The target, a bacterial KilA-N domain-containing protein: MLSNLAGYGRSKQEVLKRAERRKSSELQGKKQDESYISLTEIARAHSEDAPGYVIQSWLRNGNTLAFLNLWEQENNPNYSEVGYAELSKRKKNASFTLTPKLWIDQTKAIGIVSKQGKNGGTFAHPMIACEFASWIAPEFKMQLLRLSLDKTKLR

The starting design, a 64-residue minibinder: MSKRKRRFYEAMAKLYAGLMELVRKDDSLSEEEKQERADDYKENAREYHRNMGAEEIFEEELGN

Predicted complex (target, then binder):
């Protein structure tokens, strides 16, 4: 009788597990993509030549990663806090460059997505897009602050 | 109006529309709070649409 210890059964389970994770991730991404905002278009309106560089500069900011970490912890059951910790450590190295793709790949983030192609770029959940827009456009930050102050009736 | 400025206004108007959607889904807000926040976002979005020269489109979106 031949041994099943040669691992013939485990490829079936591995294939099924990968299909389940892939399906869940695709469904989550597609659902949230409908309302996602192009950070690239916001950045391009501010810097026509290098929207990707603007986004990388934003990611270089320590407060940016802390904000993304909080959002992903609250909204992403598949988020890798281990991946976040590793990137935070690597970021202390001046030669390290964090890109949207690396952030997504290492943390399994869903608040930011990358799309390839002619109409591609970096897209984000509206709350994250507000943080980015506030960082890049002081007038937008003032709009949000005024709305907040009006709600608390501060004068 | 330049392409750069138009792109910015389009992105900002879409951002406010996204905020209105978030408010509608926020179970921690009363219906009154939802309406107040959505109205504020809608007014700010209207300013961007107006700057894009979209008054005709705005009337169509409101529906008659």
């Amino acid at each position: 009788m031949l041994s099943n210890l040669a691992g013939y059964g485990r490829s079936k389970q591995e294939v099924l597990k990968r299909a389940e994770r892939r399906k869940s991730s695709e469904l989550q991404g597609k659902k949230q993509d409908e309302s996602y905002i192009s950070l690239t278009e916001i950045a391009r309106a501010h810097s026509e030549d290098a929207p990707g560089y603007v986004i990388q500069s934003w990611l270089r900011n320590g407060n940016t990663l802390a904000f993304l970490n909080l959002w992903e912890q609250e909204n992403n059951p598949n988020y890798s806090e281990v991946g976040y910790a590793e990137l935070s450590k690597r970021k202390k190295n001046a030669s390290f460059t964090l890109t949207p793709k690396l952030w997504i790949d290492q943390t399994k983030a869903i608040g930011i997505v990358s799309k390839q192609g002619k109409n591609g770029g970096t897209f984000a959940h509206p709350m994250i897009a507000c943080e980015f827009a506030s960082w890049i456009a002081p007038e937008f930050k003032m709009q949000l602050l005024r709305l907040s102050l009006d709600k608390t009736k501060l004068r | 109006m330049s392409k750069r400025k138009r792109r910015f206004y389009e992105a900002m108007a879409k951002l406010y529309a996204g905020l209105m959607e978030l408010v509608r889904k926020d179970d921690s807000l009363s219906e009154e709070e939802k309406q107040e926040r959505a109205d504020d976002y809608k007014e700010n979005a209207r300013e961007y649409h107006r700057n894009m020269g979209a008054e005709e489109i705005f009337e169509e979106e409101l529906g008659n």

The site was mostly helical, with a nonpolar stretch that included target Pro126, Cys130, Ala133 and Phe140. The binder's first helix lay across that stretch and reached target Ala45 and Glu48, while its second helix met target Gln143 and Leu147. All the structures and binding outcomes here were computed, and none was measured.

## Trial 1: Position 4

For the binder carrying arginine 4 to isoleucine, predicted association with the target was strongly favored over the starting design. Binder Arg4, early in the first helix, had hydrogen-bonded to the backbone of target Ala45 and rested against Ala45 and Glu48. Ile4 gave up the bond but packed against both residues and target Arg44. Binder Arg7, Phe8 and Lys14 also gained contacts, so the helix may have seated better as a whole. This became the running best.

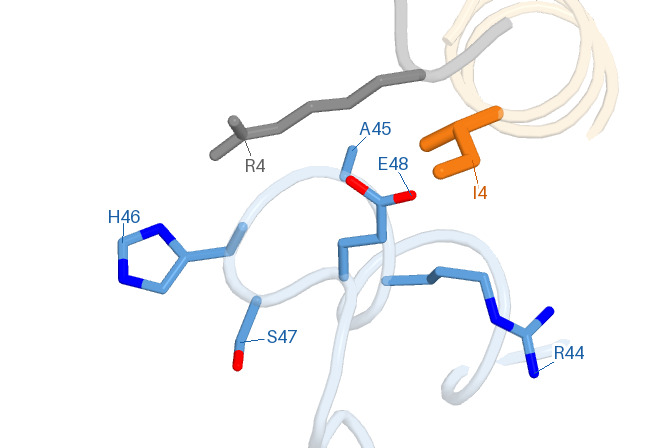
Arginine 4 to isoleucine, with the old side chain gray, the new one orange and target Arg44 through Glu48 blue. The close-ups each come from a single predicted structure, whose polar contacts are dashed; the text counts only contacts that most of the models share.

## Trial 2: Position 8

The binder bearing phenylalanine 8 to isoleucine was predicted to stick far worse than the running best. Binder Phe8 had nestled against target Ile42 and Ala45. The variant could not be placed reliably on the target, leaving no new contacts to inspect, but a shorter, branched side chain probably could not fill the ring's space.

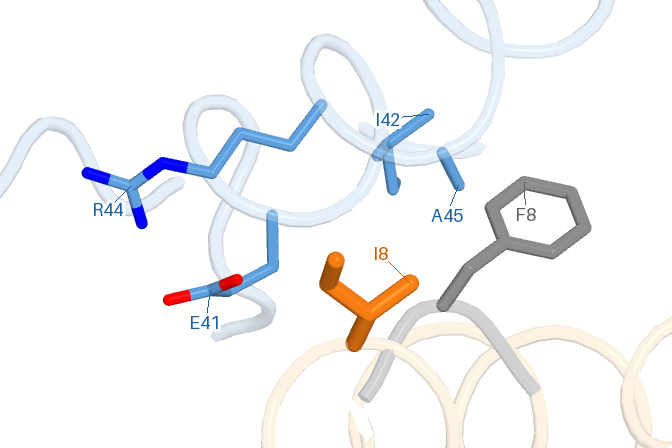
Phenylalanine 8 to isoleucine, beside target Glu41, Ile42, Arg44 and Ala45.

## Trial 3: Position 22

For modelled binding, leucine 22 to valine was harmful. Late in the first helix, binder Leu22 had leaned on target His125, whereas Val22 met Met127. A salt bridge between binder Glu36 and target Lys151 also disappeared. Valine's shorter reach and lower helix preference could both have mattered, and leucine stayed.

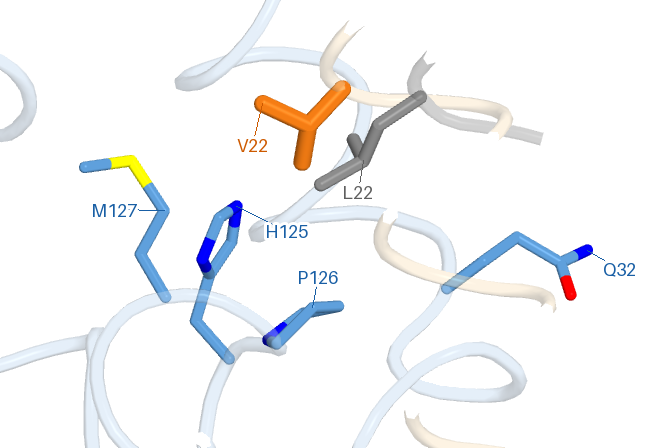
Leucine 22 to valine, with target Gln32, His125, Pro126 and Met127.

## Trial 4: Position 4

Here isoleucine 4 to methionine lowered predicted binding. Binder Met4 still reached target Arg44 and Glu48 but lost Ala45. Binder Ala11 picked up target Glu41, while binder Lys14 lost its hold on target Glu34, Ser35 and Tyr36. The more flexible side chain may have steadied the helix less well, and the swap was dropped.

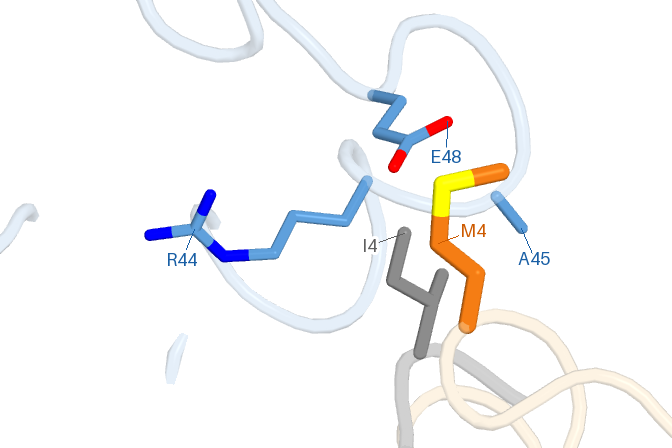
Isoleucine 4 to methionine, near target Arg44, Ala45 and Glu48.

## Trial 5: Positions 1, 8 and 33

With methionine 1 to glutamine, phenylalanine 8 to histidine and glutamate 33 to isoleucine, computed association was disfavored relative to the running best. Binder residue 1 only grazed target Glu48 either way. His8 kept the packing against target Ile42 and Ala45 and added hydrogen bonds to the backbone of Glu41 and Ile42. Ile33 lost glutamate's salt bridge to target Arg155, and the bridge from binder Glu36 to target Lys151 went too. Either burying a polar ring or losing charge pairs could explain the result. None of the swaps was kept.

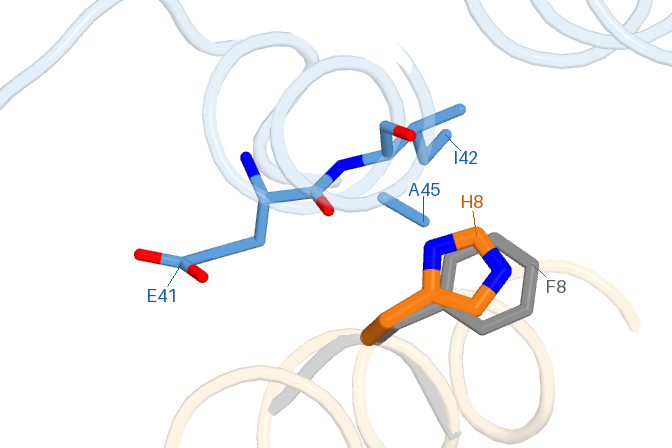
Phenylalanine 8 to histidine, against target Glu41, Ile42 and Ala45.

## Trial 6: Positions 12, 15 and 44

The binder bearing methionine 12 to glutamate, leucine 15 to lysine and asparagine 44 to histidine was predicted to stick far worse than the running best. Binder Met12 had covered target Ile42, Ala133 and Phe140, and Leu15 had sat among target Ile37, Pro126, Ala129, Cys130 and Phe140. Binder Asn44 had made only glancing contact. No dependable bound arrangement emerged. Charges on this greasy surface were a likely cause, though no single swap could be blamed.

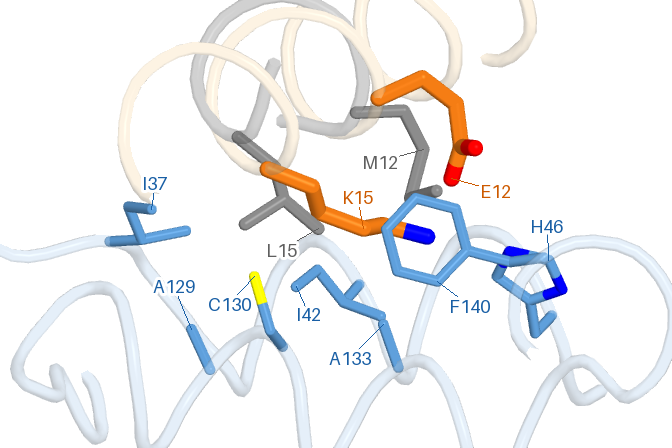
Methionine 12 to glutamate and leucine 15 to lysine, among target residues including Ile37, Ile42, Cys130 and Phe140.

## Trial 7: Position 41

For predicted binding, tyrosine 41 to isoleucine was beneficial. Both side chains packed from the second helix onto target Leu147, but the surroundings changed. Binder Leu19 and Leu22 gained target Pro126, and binder Asn44 hydrogen-bonded to the backbone of target Gln143, while binder Arg7 and Lys14 lost some contacts. The compact side chain may have let the helices settle differently. This became the running best.

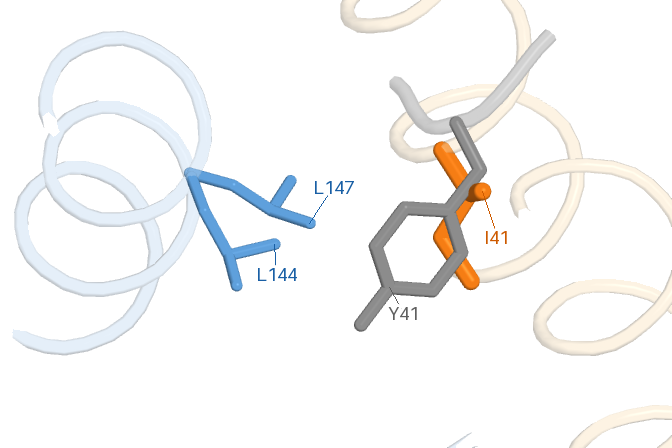
Tyrosine 41 to isoleucine, beside target Leu144 and Leu147.

## Trial 8: Position 40

Here aspartate 40 to serine kept computed binding steady. Both residues merely brushed target Leu147, suggesting that little depended on this side chain. Binder Leu22 lost its contact with target Pro126 at no evident cost. Asp40 was retained.

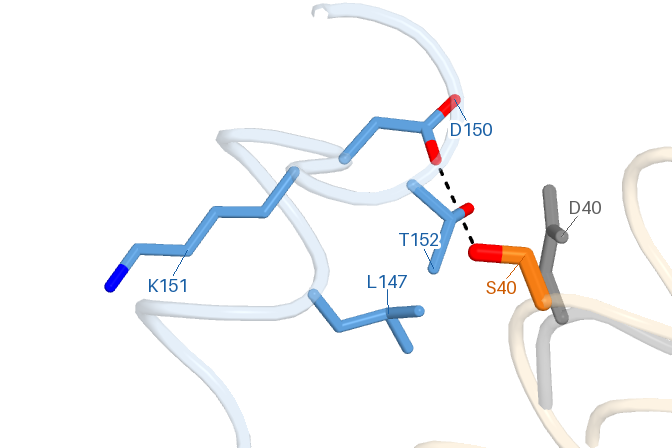
Aspartate 40 to serine, with target Leu147, Asp150, Lys151 and Thr152.

## Trial 9: Positions 4, 19 and 47

For the binder carrying isoleucine 4 to asparagine, leucine 19 to isoleucine and glutamate 47 to aspartate, predicted association was on par with the running best. Asn4 traded packing against target Arg44 and Ala45 for a hydrogen bond to Glu48. Ile19 kept target Cys130 but lost Pro126, and the shorter Asp47 no longer hydrogen-bonded to target Gln143. These losses were perhaps minor or offset by the new bond. The swaps were not carried forward.

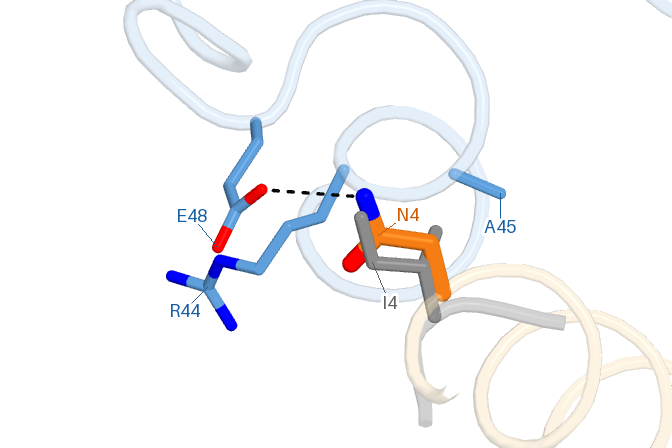
Isoleucine 4 to asparagine, near target Arg44, Ala45 and Glu48.

## Trial 10: Positions 7, 41 and 48

The binder bearing arginine 7 to valine, isoleucine 41 to phenylalanine and tyrosine 48 to phenylalanine was expected to stick far worse than the running best. Val7 lost arginine's salt bridge to target Glu41. Phe41 still met target Leu147, and Phe48 kept tyrosine's neighbors, target Glu139, Phe140 and Gln143. The missing bridge was the clearest suspect, but restoring a ring at 41 or removing the hydroxyl at 48 may have contributed.

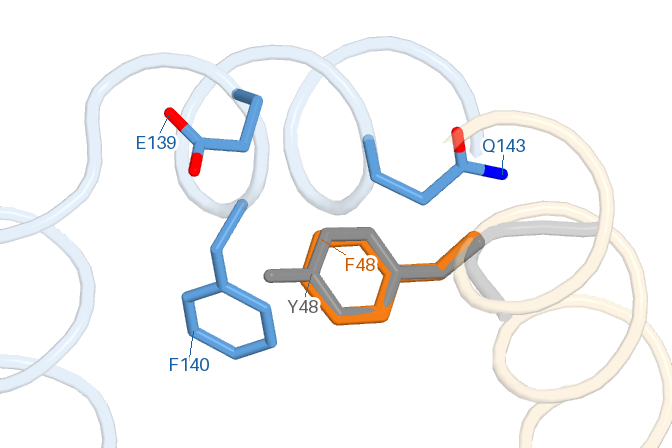
Tyrosine 48 to phenylalanine, against target Glu139, Phe140 and Gln143.

## Trial 11: Position 7

For modelled binding, arginine 7 to aspartate was very harmful. Binder Arg7 had paired with target Glu41 despite lying near the positive Arg44, whereas Asp7 made no stable contact. This single swap suggested that the salt bridge outweighed the nearby repulsion, and an acid may also have been repelled by Glu41. Arg7 stayed.

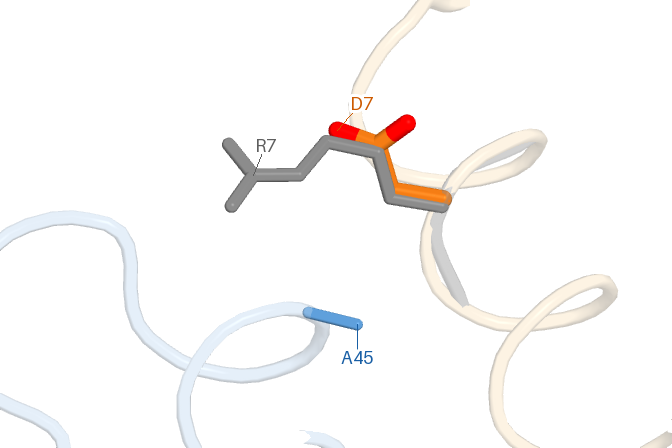
Arginine 7 to aspartate near target Ala45, with the old binder overlaid on the new pose.

## Trial 12: Position 19

Here leucine 19 to isoleucine left predicted binding about the same. As in trial 9, binder Ile19 held target Cys130 and let go of Pro126, and this time the binder shifted on the target. That Pro126 contact appeared dispensable, but Leu19 remained in the running best.

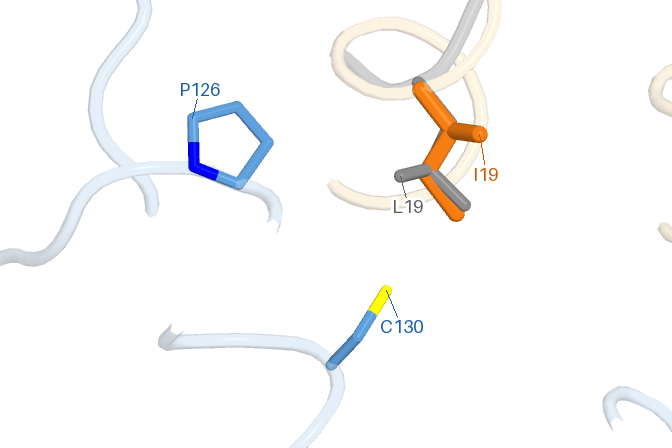
Leucine 19 to isoleucine, beside target Pro126 and Cys130.

## Trial 13: Positions 4, 9 and 25

With isoleucine 4 to arginine, tyrosine 9 to phenylalanine and lysine 25 to asparagine, computed association matched the running best. Binder Arg4 recovered its original contacts with target Ala45 and Glu48, while positions 9 and 25 had no lasting contact before or after. The contacts did not explain why reversing trial 1 now cost so little. The running best was unchanged.

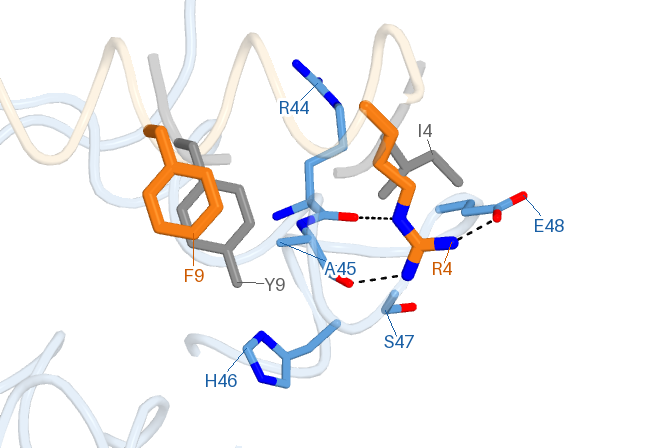
Isoleucine 4 to arginine and tyrosine 9 to phenylalanine, with target Arg44 through Glu48.

## Trial 14: Positions 4, 11 and 15

The binder bearing isoleucine 4 to arginine, alanine 11 to leucine and leucine 15 to alanine was predicted to stick better than the running best. Arg4 replaced isoleucine's packing with hydrogen bonds to the backbone of target Arg44 and Ser47. Leu11 pressed against target Glu41 and Ile42, which alanine had scarcely reached, while Ala15 surrendered most of leucine's packing.

Elsewhere, binder Phe8 gained target His46 and binder Tyr16 gained target Leu144. Binder Arg7 no longer crowded target Arg44, and binder Leu22 lost target Pro126. Moving bulk one helical turn, from 15 to 11, may have improved the fit, but no swap was tested alone. All three entered the running best.

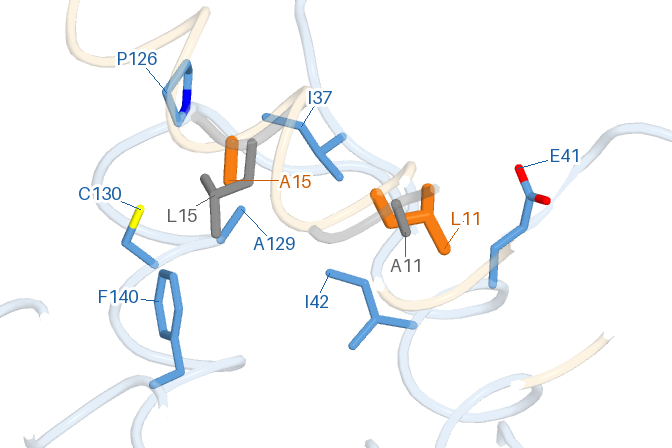
Alanine 11 to leucine and leucine 15 to alanine, among target residues including Ile37, Glu41, Ile42, Pro126 and Cys130.

## Trial 15: Position 41

For predicted binding, isoleucine 41 to arginine was inconsequential. Binder Arg41 still lay against target Leu147, presumably using the nonpolar stem of its side chain much as isoleucine had used its carbons. Ile41 was kept.

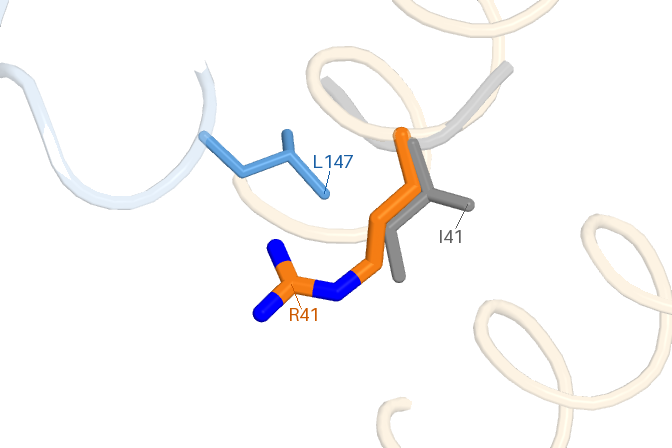
Isoleucine 41 to arginine, against target Leu147.

## Trial 16: Position 51

Here asparagine 51 to arginine kept modelled binding steady. Binder Asn51 had only skimmed target Gln143, whereas Arg51 hydrogen-bonded to it, and binder Glu47 gained packing there too. Arg51 also approached target Arg146, so repulsion may have cancelled the gain. The swap was not retained.

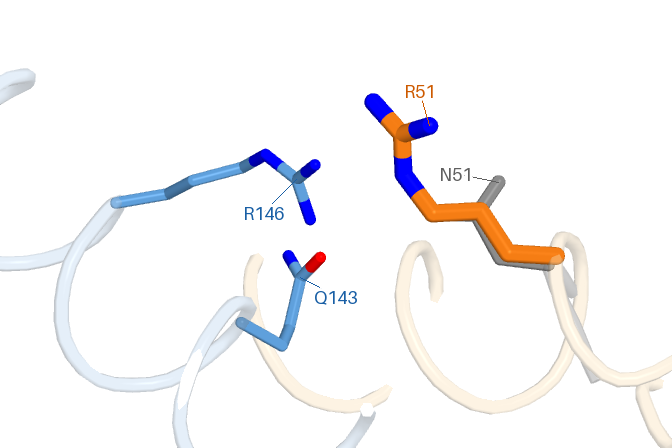
Asparagine 51 to arginine, near target Gln143 and Arg146.

## What the predictions favored

The best design overall came from trial 14: MSKRKRRFYELMAKAYAGLMELVRKDDSLSEEEKQERADDIKENAREYHRNMGAEEIFEEELGN

It was predicted to bind far better than the start, from which it differed by alanine 11 to leucine, leucine 15 to alanine and tyrosine 41 to isoleucine. Position 4 had returned to arginine.

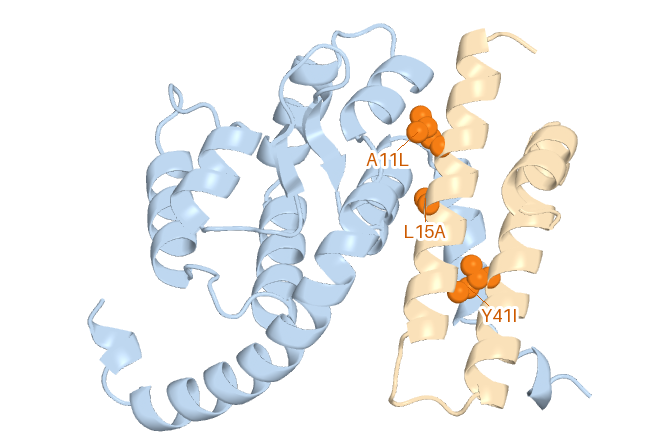
The whole final complex, with the target pale blue, the binder pale orange and side chains that differ from the start as orange spheres.

The predictions favored a nonpolar face on the binder's first helix: an aromatic Phe8 with Leu11 and Met12 around target Ile42, Tyr16 on target Phe140, leucine or isoleucine at 19 on target Cys130, and Leu22 reaching target His125. A small residue at 15 suited the design that also carried Leu11 and Arg4. They also favored a positive Arg7 opposite target Glu41, while the choice between isoleucine and arginine at 4 seemed to depend on the surrounding sequence.

On the second helix, isoleucine or arginine served at 41 against target Leu147, and binder Asn44, Glu47 and Tyr48 gathered around target Gln143. Positions 40 and 51 tolerated the swaps tried. The predictions argued against methionine at 4, an acid at 7, isoleucine at 8, valine at 22 and tyrosine at 41, and, less certainly because they came in a combined trial, against charges at 12 and 15.